# Tuning a minibinder against glutathione peroxidase

The target was glutathione peroxidase from Eubacteriales.

Target sequence, possibly one domain of the protein: MKKYVTTRKVYKAVKKYDHQQFDDFCTRVYMNGYEDGKKAVPGVDVEEILKAVSDVRGVGPALAGKIKAAVNDLFQKSEVKENEK

Starting minibinder: PSPAEIELAEARRDFRRESRTFAELIERETSPERRERIQEAFAEAFAEDFQRLGRISRKLGPLGVKDVFLEMVERFLRIMKRAAELDEAAANQ

Backbone model:
């Protein structure tokens, strides 16, 4: 489980919050996490998929790296123009 | 359909034919050692299929190729699982 870690600046600000400000902060943290979960690509867990593929007999380290690179490239932001730059 | 959507459909069909060929080779092979070499060949082809899909994704975006990507993963894992089942059956004889 990944731990949520506040920055030093956020921590110092939160220490000064009154009750309403603290409630608002907690609501924002909750809603940001909720919206981030909704924005995940539906039905795709890239890390789980890459692990499953890498564990298959016949997929060695070099080939697993090739597949990982291809999958990561696949899920980059869409390009407006061709890739040559 | 756009040229990129045509490319996607072609990649999907090519992969389906390829995966069927490898599934048949795996099913017919009785030697675990030779079956492993078939698995290696399929994994190499699979990596190339992903590279092809990546090039198409640059034109259609990741959501545009998502269904084909998931189908390719599902078929690959299912076929490789079948190979392991056949190895298990051979070990029990």
């Amino acid at each position: 489980m990944k731990k949520y870690v506040t920055t030093r600046k956020v921590y110092k600000a939160v220490k000064k919050y009154d009750h309403q400000q603290f409630d608002d902060f907690c609501t924002r943290v909750y809603m940001n996490g909720y919206e981030d979960g909704k924005k995940a690509v539906p039905g795709v867990d890239v890390e789980e998929i890459l692990k499953a593929v890498s564990d298959v007999r016949g997929v060695g380290p070099a080939l697993a790296g090739k597949i990982k690179a291809a999958v990561n490239d696949l899920f980059q932001k869409s390009e407006v123009k061709e890739n040559e730059k | 359909p756009s040229p990129a959507e045509i490319e996607l459909a072609e990649a999907r069909r090519d992969f389906r034919r390829e995966s069927r060929t490898f599934a048949e080779l795996i099913e017919r092979e009785t030697s675990p050692e030779r079956r492993e070499r078939i698995q290696e060949a399929f994994a190499e082809a699979f990596a190339e299929d992903f590279q092809r899909l990546g090039r198409i994704s640059r034109k259609l975006g990741p959501l545009g190729v998502k269904d084909v990507f998931l189908e390719m993963v599902e078929r690959f894992l299912r076929i490789m699982k079948r190979a392991a089942e056949l190895d298990e059956a051979a070990a029990n004889q």

All structures and binding changes were computational predictions, and none was confirmed by measurement.

## The hydrophobic face and its charged borders

The first variant, Phe76Ile + Asp87Glu, gave a large predicted loss against the starting design, which served as the reference. On binder helix 3, Phe76 had rested against target Val56, and Asp87 had formed a salt bridge with target Arg57. Isoleucine removed the aromatic ring, while glutamate kept the charge but lengthened its reach. No reliable bound model emerged to show which change mattered.

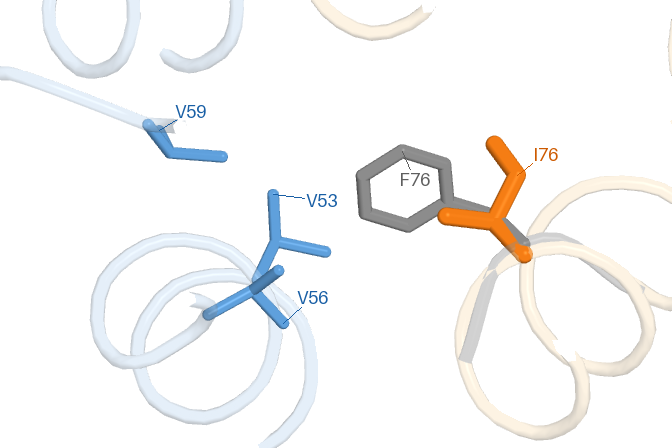
Phe76Ile overlaid on the reference pose, with the old side chain in gray, the new one in orange, and target Val53, Val56 and Val59 in blue. Only one of the repeated predictions is pictured each time, with dashes for its possible hydrogen bonds; the text goes by what most predictions agree on, which may be fewer bonds.

For Phe50Asp alone, the predicted effect was strongly negative. Phe50, on binder helix 2, had lain against target Ile67 and Val71. The variant could not be placed with confidence, but a likely cause was the cost of burying a carboxylate among hydrocarbon side chains, which cannot replace the water it gives up.

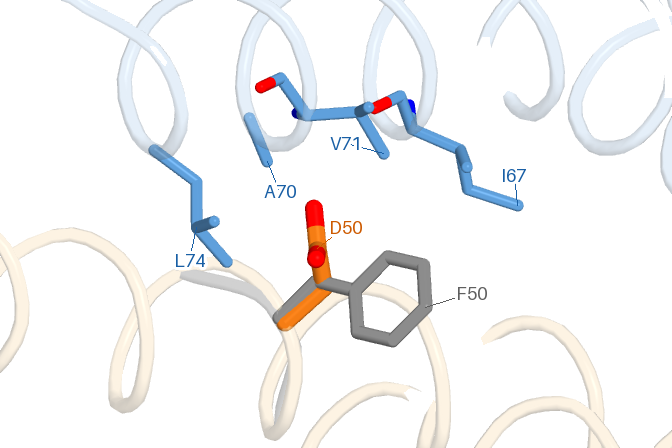
Phe50Asp overlaid on the reference pose, near target Ile67, Ala70, Val71 and Leu74.

Phe50Trp + Leu77Trp brought a predicted loss. Binder Leu77 had contacted target Ala52 and Val53 from helix 3, so both mutations enlarged residues already in hydrophobic contact. Crowding by either indole ring was plausible, although the new contacts were uncertain.

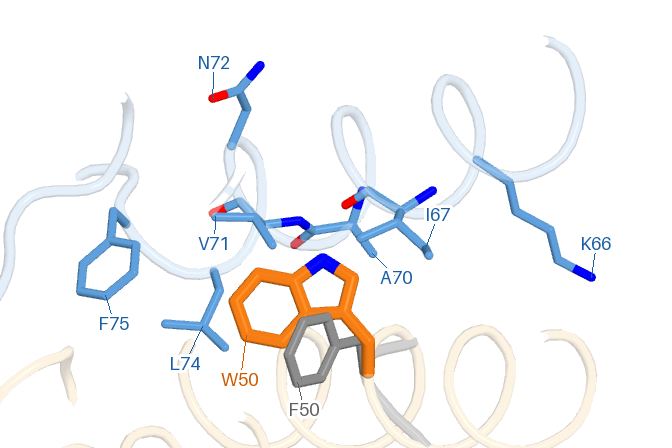
Phe50Trp on the reference pose, with target residues including Ile67, Ala70, Val71 and Leu74.

Glu44Arg + Leu70Tyr had a negative predicted effect. On binder helix 2, Glu44 had touched target Leu63 and paired with target Lys66, whereas Leu70 on helix 3 had only grazed target Gly43, Val44 and Ile49. Arginine may have repelled the lysine, or tyrosine may have fitted poorly beside the target loop. No dependable pose settled the question.

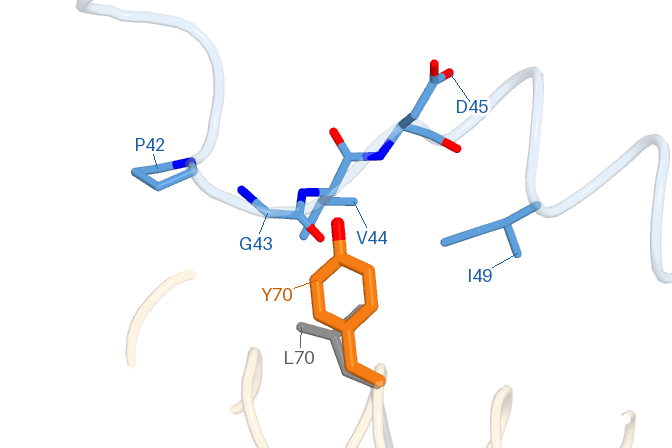
Leu70Tyr on the reference pose, beside target Pro42, Gly43, Val44, Asp45 and Ile49.

## Around target Leu74 and Lys66

With Arg58Tyr + Phe69Val, the predicted loss was large. Binder Arg58, on helix 2, had made a salt bridge to target Asp73. Phe69, on helix 3, had nestled among target Ile49, Val71, Leu74 and Phe75. The variant's binding mode was unresolved, and either the missing charge or the space left by the smaller valine could have been responsible.

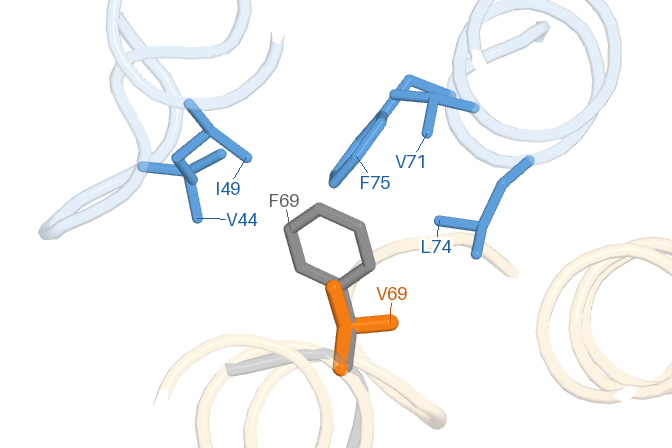
Phe69Val superimposed on the reference pose, among target Val44, Ile49, Val71, Leu74 and Phe75.

Leu53Phe + Met80Ile produced a large predicted loss. Binder Leu53 had met target Leu74 from helix 2, and Met80 had met target Val56 from helix 3. Both replacements were hydrophobic, which suggested a problem of shape: phenylalanine is bulkier than leucine, and isoleucine branches near the backbone and lacks methionine's flexible reach. The complex was too uncertain to test that idea.

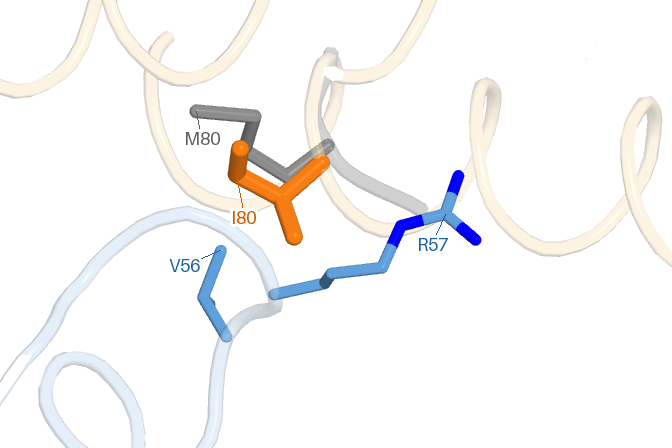
Met80Ile on the reference pose, next to target Val56 and Arg57.

The predicted effect of Glu44Pro was negative. Proline could not keep the glutamate's salt bridge to target Lys66, and it lacks the backbone amide hydrogen that a helix uses for hydrogen bonding. Distortion of binder helix 2 was therefore a possible cause, though no trustworthy pose was obtained.

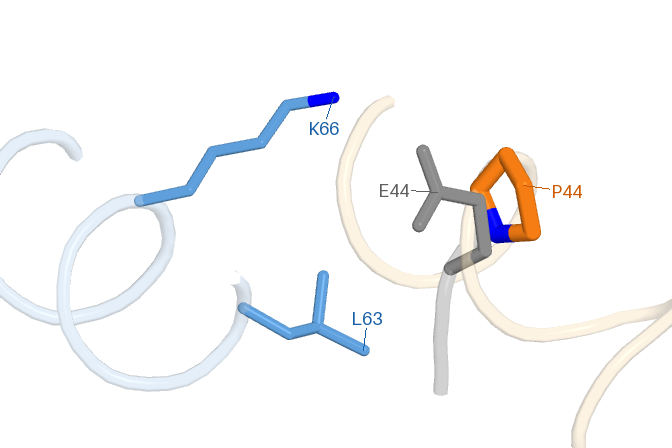
Glu44Pro overlaid on the reference pose, facing target Leu63 and Lys66.

Phe69Trp, tested alone, led to a predicted loss. Its contacts could not be assigned, but the larger ring may have been a poor match for the cluster of target Ile49, Val71, Leu74 and Phe75. Aromatic character alone was apparently not enough at this site.

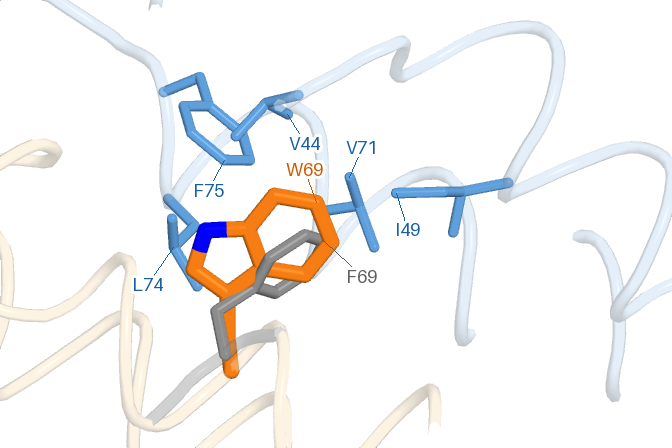
Phe69Trp on the reference pose, surrounded by target Val44, Ile49, Val71, Leu74 and Phe75.

Glu44Tyr + Phe50Trp had a strongly negative predicted effect. The pair removed the negative charge opposite target Lys66 and added bulk against target Ile67 and Val71, leaving no well-defined complex. Both variants containing binder Trp50 had now fallen behind, which was consistent with limited room there, although neither isolated that mutation.

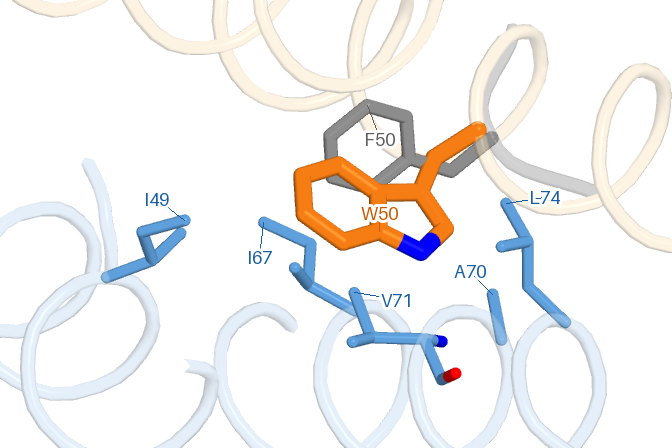
Phe50Trp superimposed on the reference pose, near target Ile49, Ile67, Ala70, Val71 and Leu74.

## From the target's Arg57 loop to the following helix

Ala43Asp resulted in a predicted loss. This alanine on binder helix 2 had only brushed target Gly58, Val59, Leu63 and Ile67. The aspartate's placement was unclear, but a larger, charged group probably suited those nonpolar surroundings badly. A position with little contact is not necessarily free to vary.

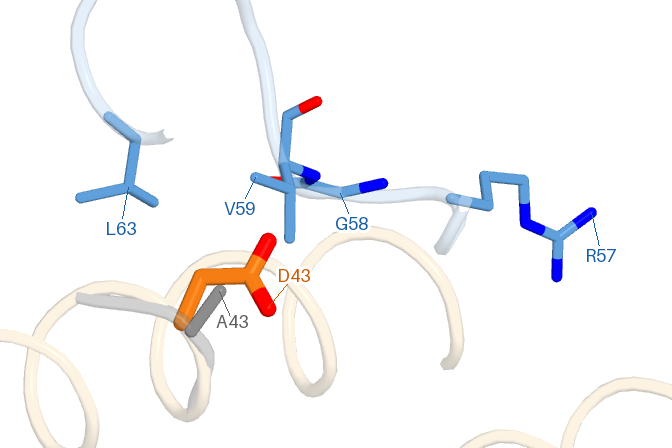
Ala43Asp on the reference pose, alongside target Arg57, Gly58, Val59 and Leu63.

For Gln39Leu + Leu53Val, the predicted effect was negative. Gln39, on binder helix 2, had hydrogen-bonded to target Arg57, which a leucine side chain cannot do. Valine at binder position 53 offered less reach toward target Leu74. Either could have contributed, and the modelled complex was too doubtful to say more.

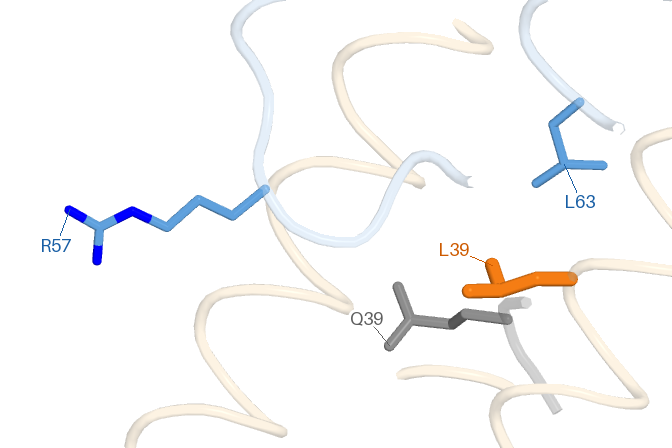
Gln39Leu with target Arg57 and Leu63.

Arg58Ala + Phe69Ile registered a predicted loss. It removed the charge that had paired with target Asp73 and the ring that had sat among target Ile49, Val71, Leu74 and Phe75, and it yielded no reliable pose. Valine, tryptophan and isoleucine had all accompanied predicted losses at binder position 69, though only tryptophan was tested alone. The starting design remained the reference.

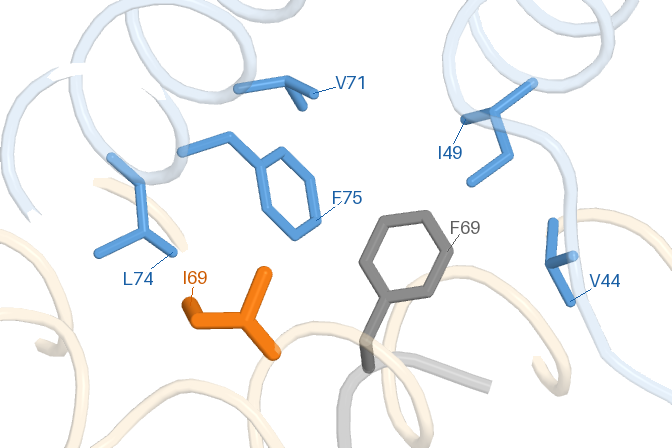
Phe69Ile among target Val44, Ile49, Val71, Leu74 and Phe75.

Ala47Leu gave a large predicted gain. On binder helix 2, alanine had contacted target Lys66 and Ile67, and leucine kept both partners while extending to target Leu63. It probably filled spare room along the target helix, where even lysine offers a nonpolar stem to lean on. Elsewhere, binder Lys66 picked up a contact with target Val41, and binder Gln51 lost its contact with target Lys66. This variant became the reference, carrying Leu47 forward.

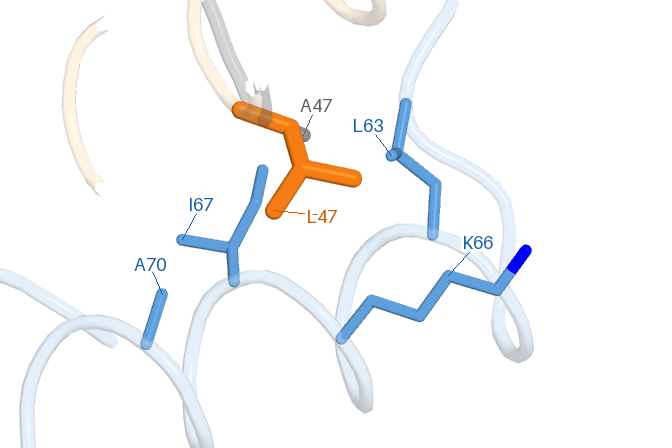
Ala47Leu beside target Leu63, Lys66, Ile67 and Ala70.

## The target loop from Val41 to Val44

Against the new reference, Ala43Asp + Lys66Ser showed a large predicted loss. Binder Lys66, on helix 3, had lain along target Val41 and Val44 and hydrogen-bonded to the backbone of target Pro42. Serine was probably too short to do the same, though the variant's pose was uncertain. Aspartate, replacing an alanine that skimmed target Gly58, Val59 and Leu63, had already been unfavorable alone, so the serine's share was unknown.

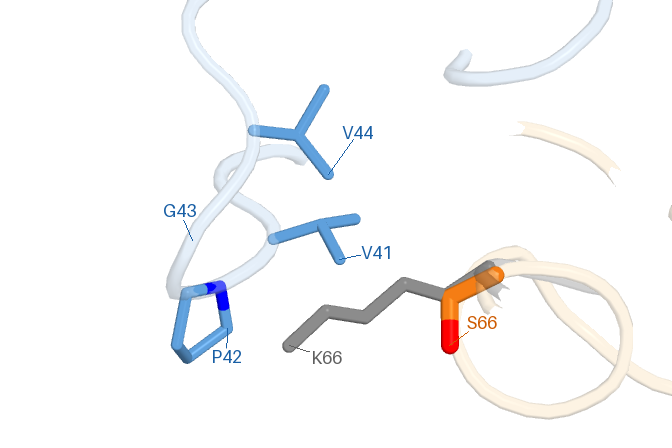
Binder Lys66Ser overlaid on the reference pose, by target Val41, Pro42, Gly43 and Val44.

Leu70Ser had a negative predicted effect. In the reference, binder Leu70 rested on target Val44, whereas serine made no lasting contact with the target. Giving up this small hydrophobic patch was the likely cost, and the leucine was retained.

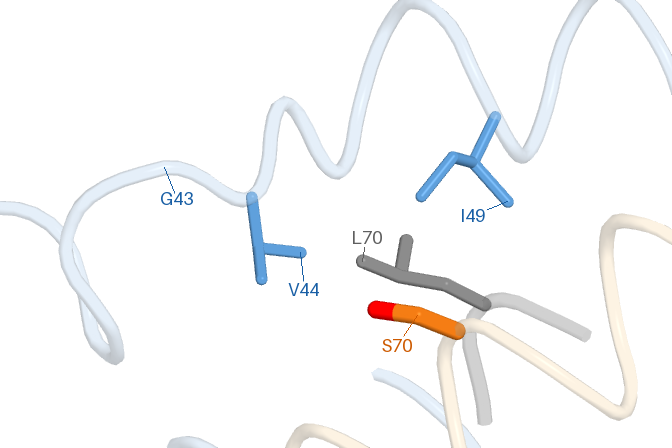
Leu70Ser near target Gly43, Val44 and Ile49.

## Target Arg57 and the Ile67 to Leu74 stretch

Glu36Leu + Gly54Ala, both on binder helix 2, produced a predicted gain. Leu36 lay against target Arg57, as the glutamate had. Gly54 had scarcely reached target Leu74, whereas alanine contacted both target Asp73 and Leu74. Binder Phe76 also gained a contact with target Val59. The added methyl group may have filled a gap, and alanine favors a helix more than glycine does, but neither mutation was tested separately. Both passed into the reference.

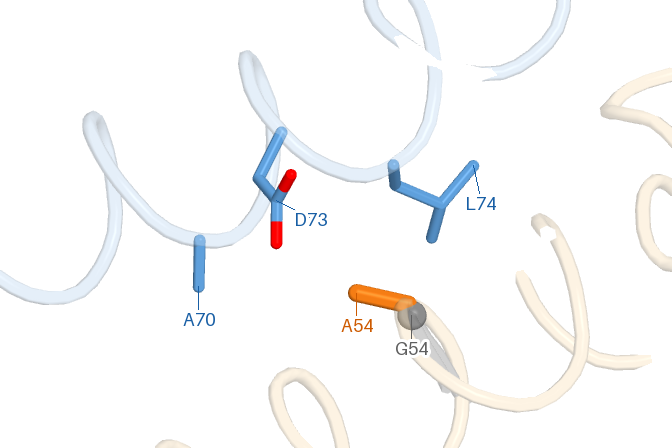
Gly54Ala opposite target Ala70, Asp73 and Leu74.

With Phe50Leu + Glu74Arg, the predicted effect was positive. The contacts did not explain it. Binder Phe50 had pressed against target Ile67 and Val71, while leucine only lightly touched those residues and target Ala70 and Leu74. Binder position 74, on helix 3, had no persistent target contact before or after, and the contact between binder Phe76 and target Val59 disappeared. Leucine at least avoided the charge of aspartate and the bulk of tryptophan, but the benefit could have come from either mutation. This variant became the reference.

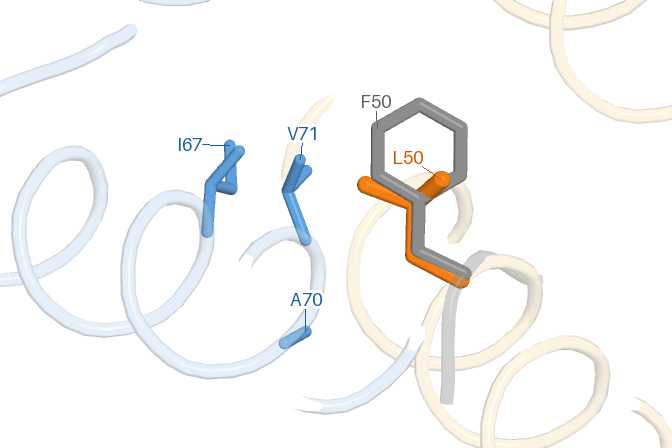
Phe50Leu next to target Ile67, Ala70 and Val71.

Asp87Met left predicted binding essentially unchanged. The salt bridge from binder Asp87 to target Arg57 gave way to a glancing methionine contact, suggesting that this ion pair contributed little overall. That pointed toward Phe76Ile as the cause of the first variant's predicted loss, but only tentatively, since both the background and the replacement at position 87 differed. The reference kept Asp87.

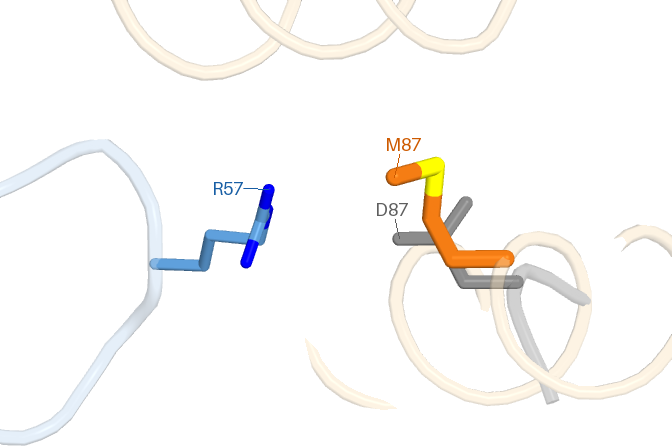
Asp87Met beside target Arg57.

## The interface as a whole

The best design combined Glu36Leu + Ala47Leu + Phe50Leu + Gly54Ala + Glu74Arg. It showed a large predicted gain over the start and had a confidently modelled interface.

Its sequence: PSPAEIELAEARRDFRRESRTFAELIERETSPERRLRIQEAFAEAFLEDLQRLARISRKLGPLGVKDVFLEMVRRFLRIMKRAAELDEAAANQ

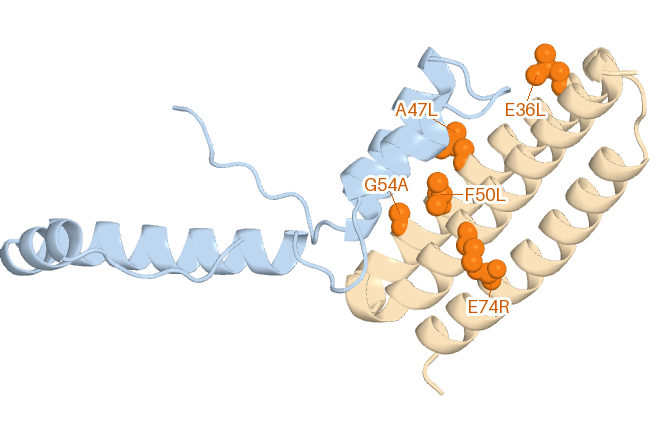
The whole final complex, with the target in pale blue, the binder in pale orange and the side chains that differ from the start as orange spheres.

The predictions favored a closely fitted hydrophobic face across binder helices 2 and 3. The clearest evidence was for leucine at position 47, spanning target Leu63, Lys66 and Ile67. They also favored phenylalanine at 69, among target Ile49, Val71, Leu74 and Phe75, and leucine at 70, against target Val44. Position 50 suited a nonpolar residue such as leucine or phenylalanine. Leu36 with Ala54, and Leu50 with Arg74, were supported only as pairs.

The best model also retained binder Leu53 against target Leu74, and binder Phe76, Leu77 and Met80 over target Ala52, Val53 and Val56. Its polar links included binder Gln39 to the backbone of target Arg57, binder Lys66 to the backbone of target Pro42, and binder Arg58 to target Asp73. These binder residues were changed only in double mutants, all with predicted losses, so keeping them was the cautious reading. The salt bridge from binder Asp87 appeared dispensable.

On the binder, the predictions disfavored aspartate at 43 or 50, proline at 44, tryptophan at 69 and serine at 70. Less directly, they argued against tryptophan at 50 or 77 and against beta-branched replacements at 53, 69, 76 and 80. Overall, they favored adding modest nonpolar bulk where a small residue left room, while keeping charges and oversized rings out of the hydrophobic contacts.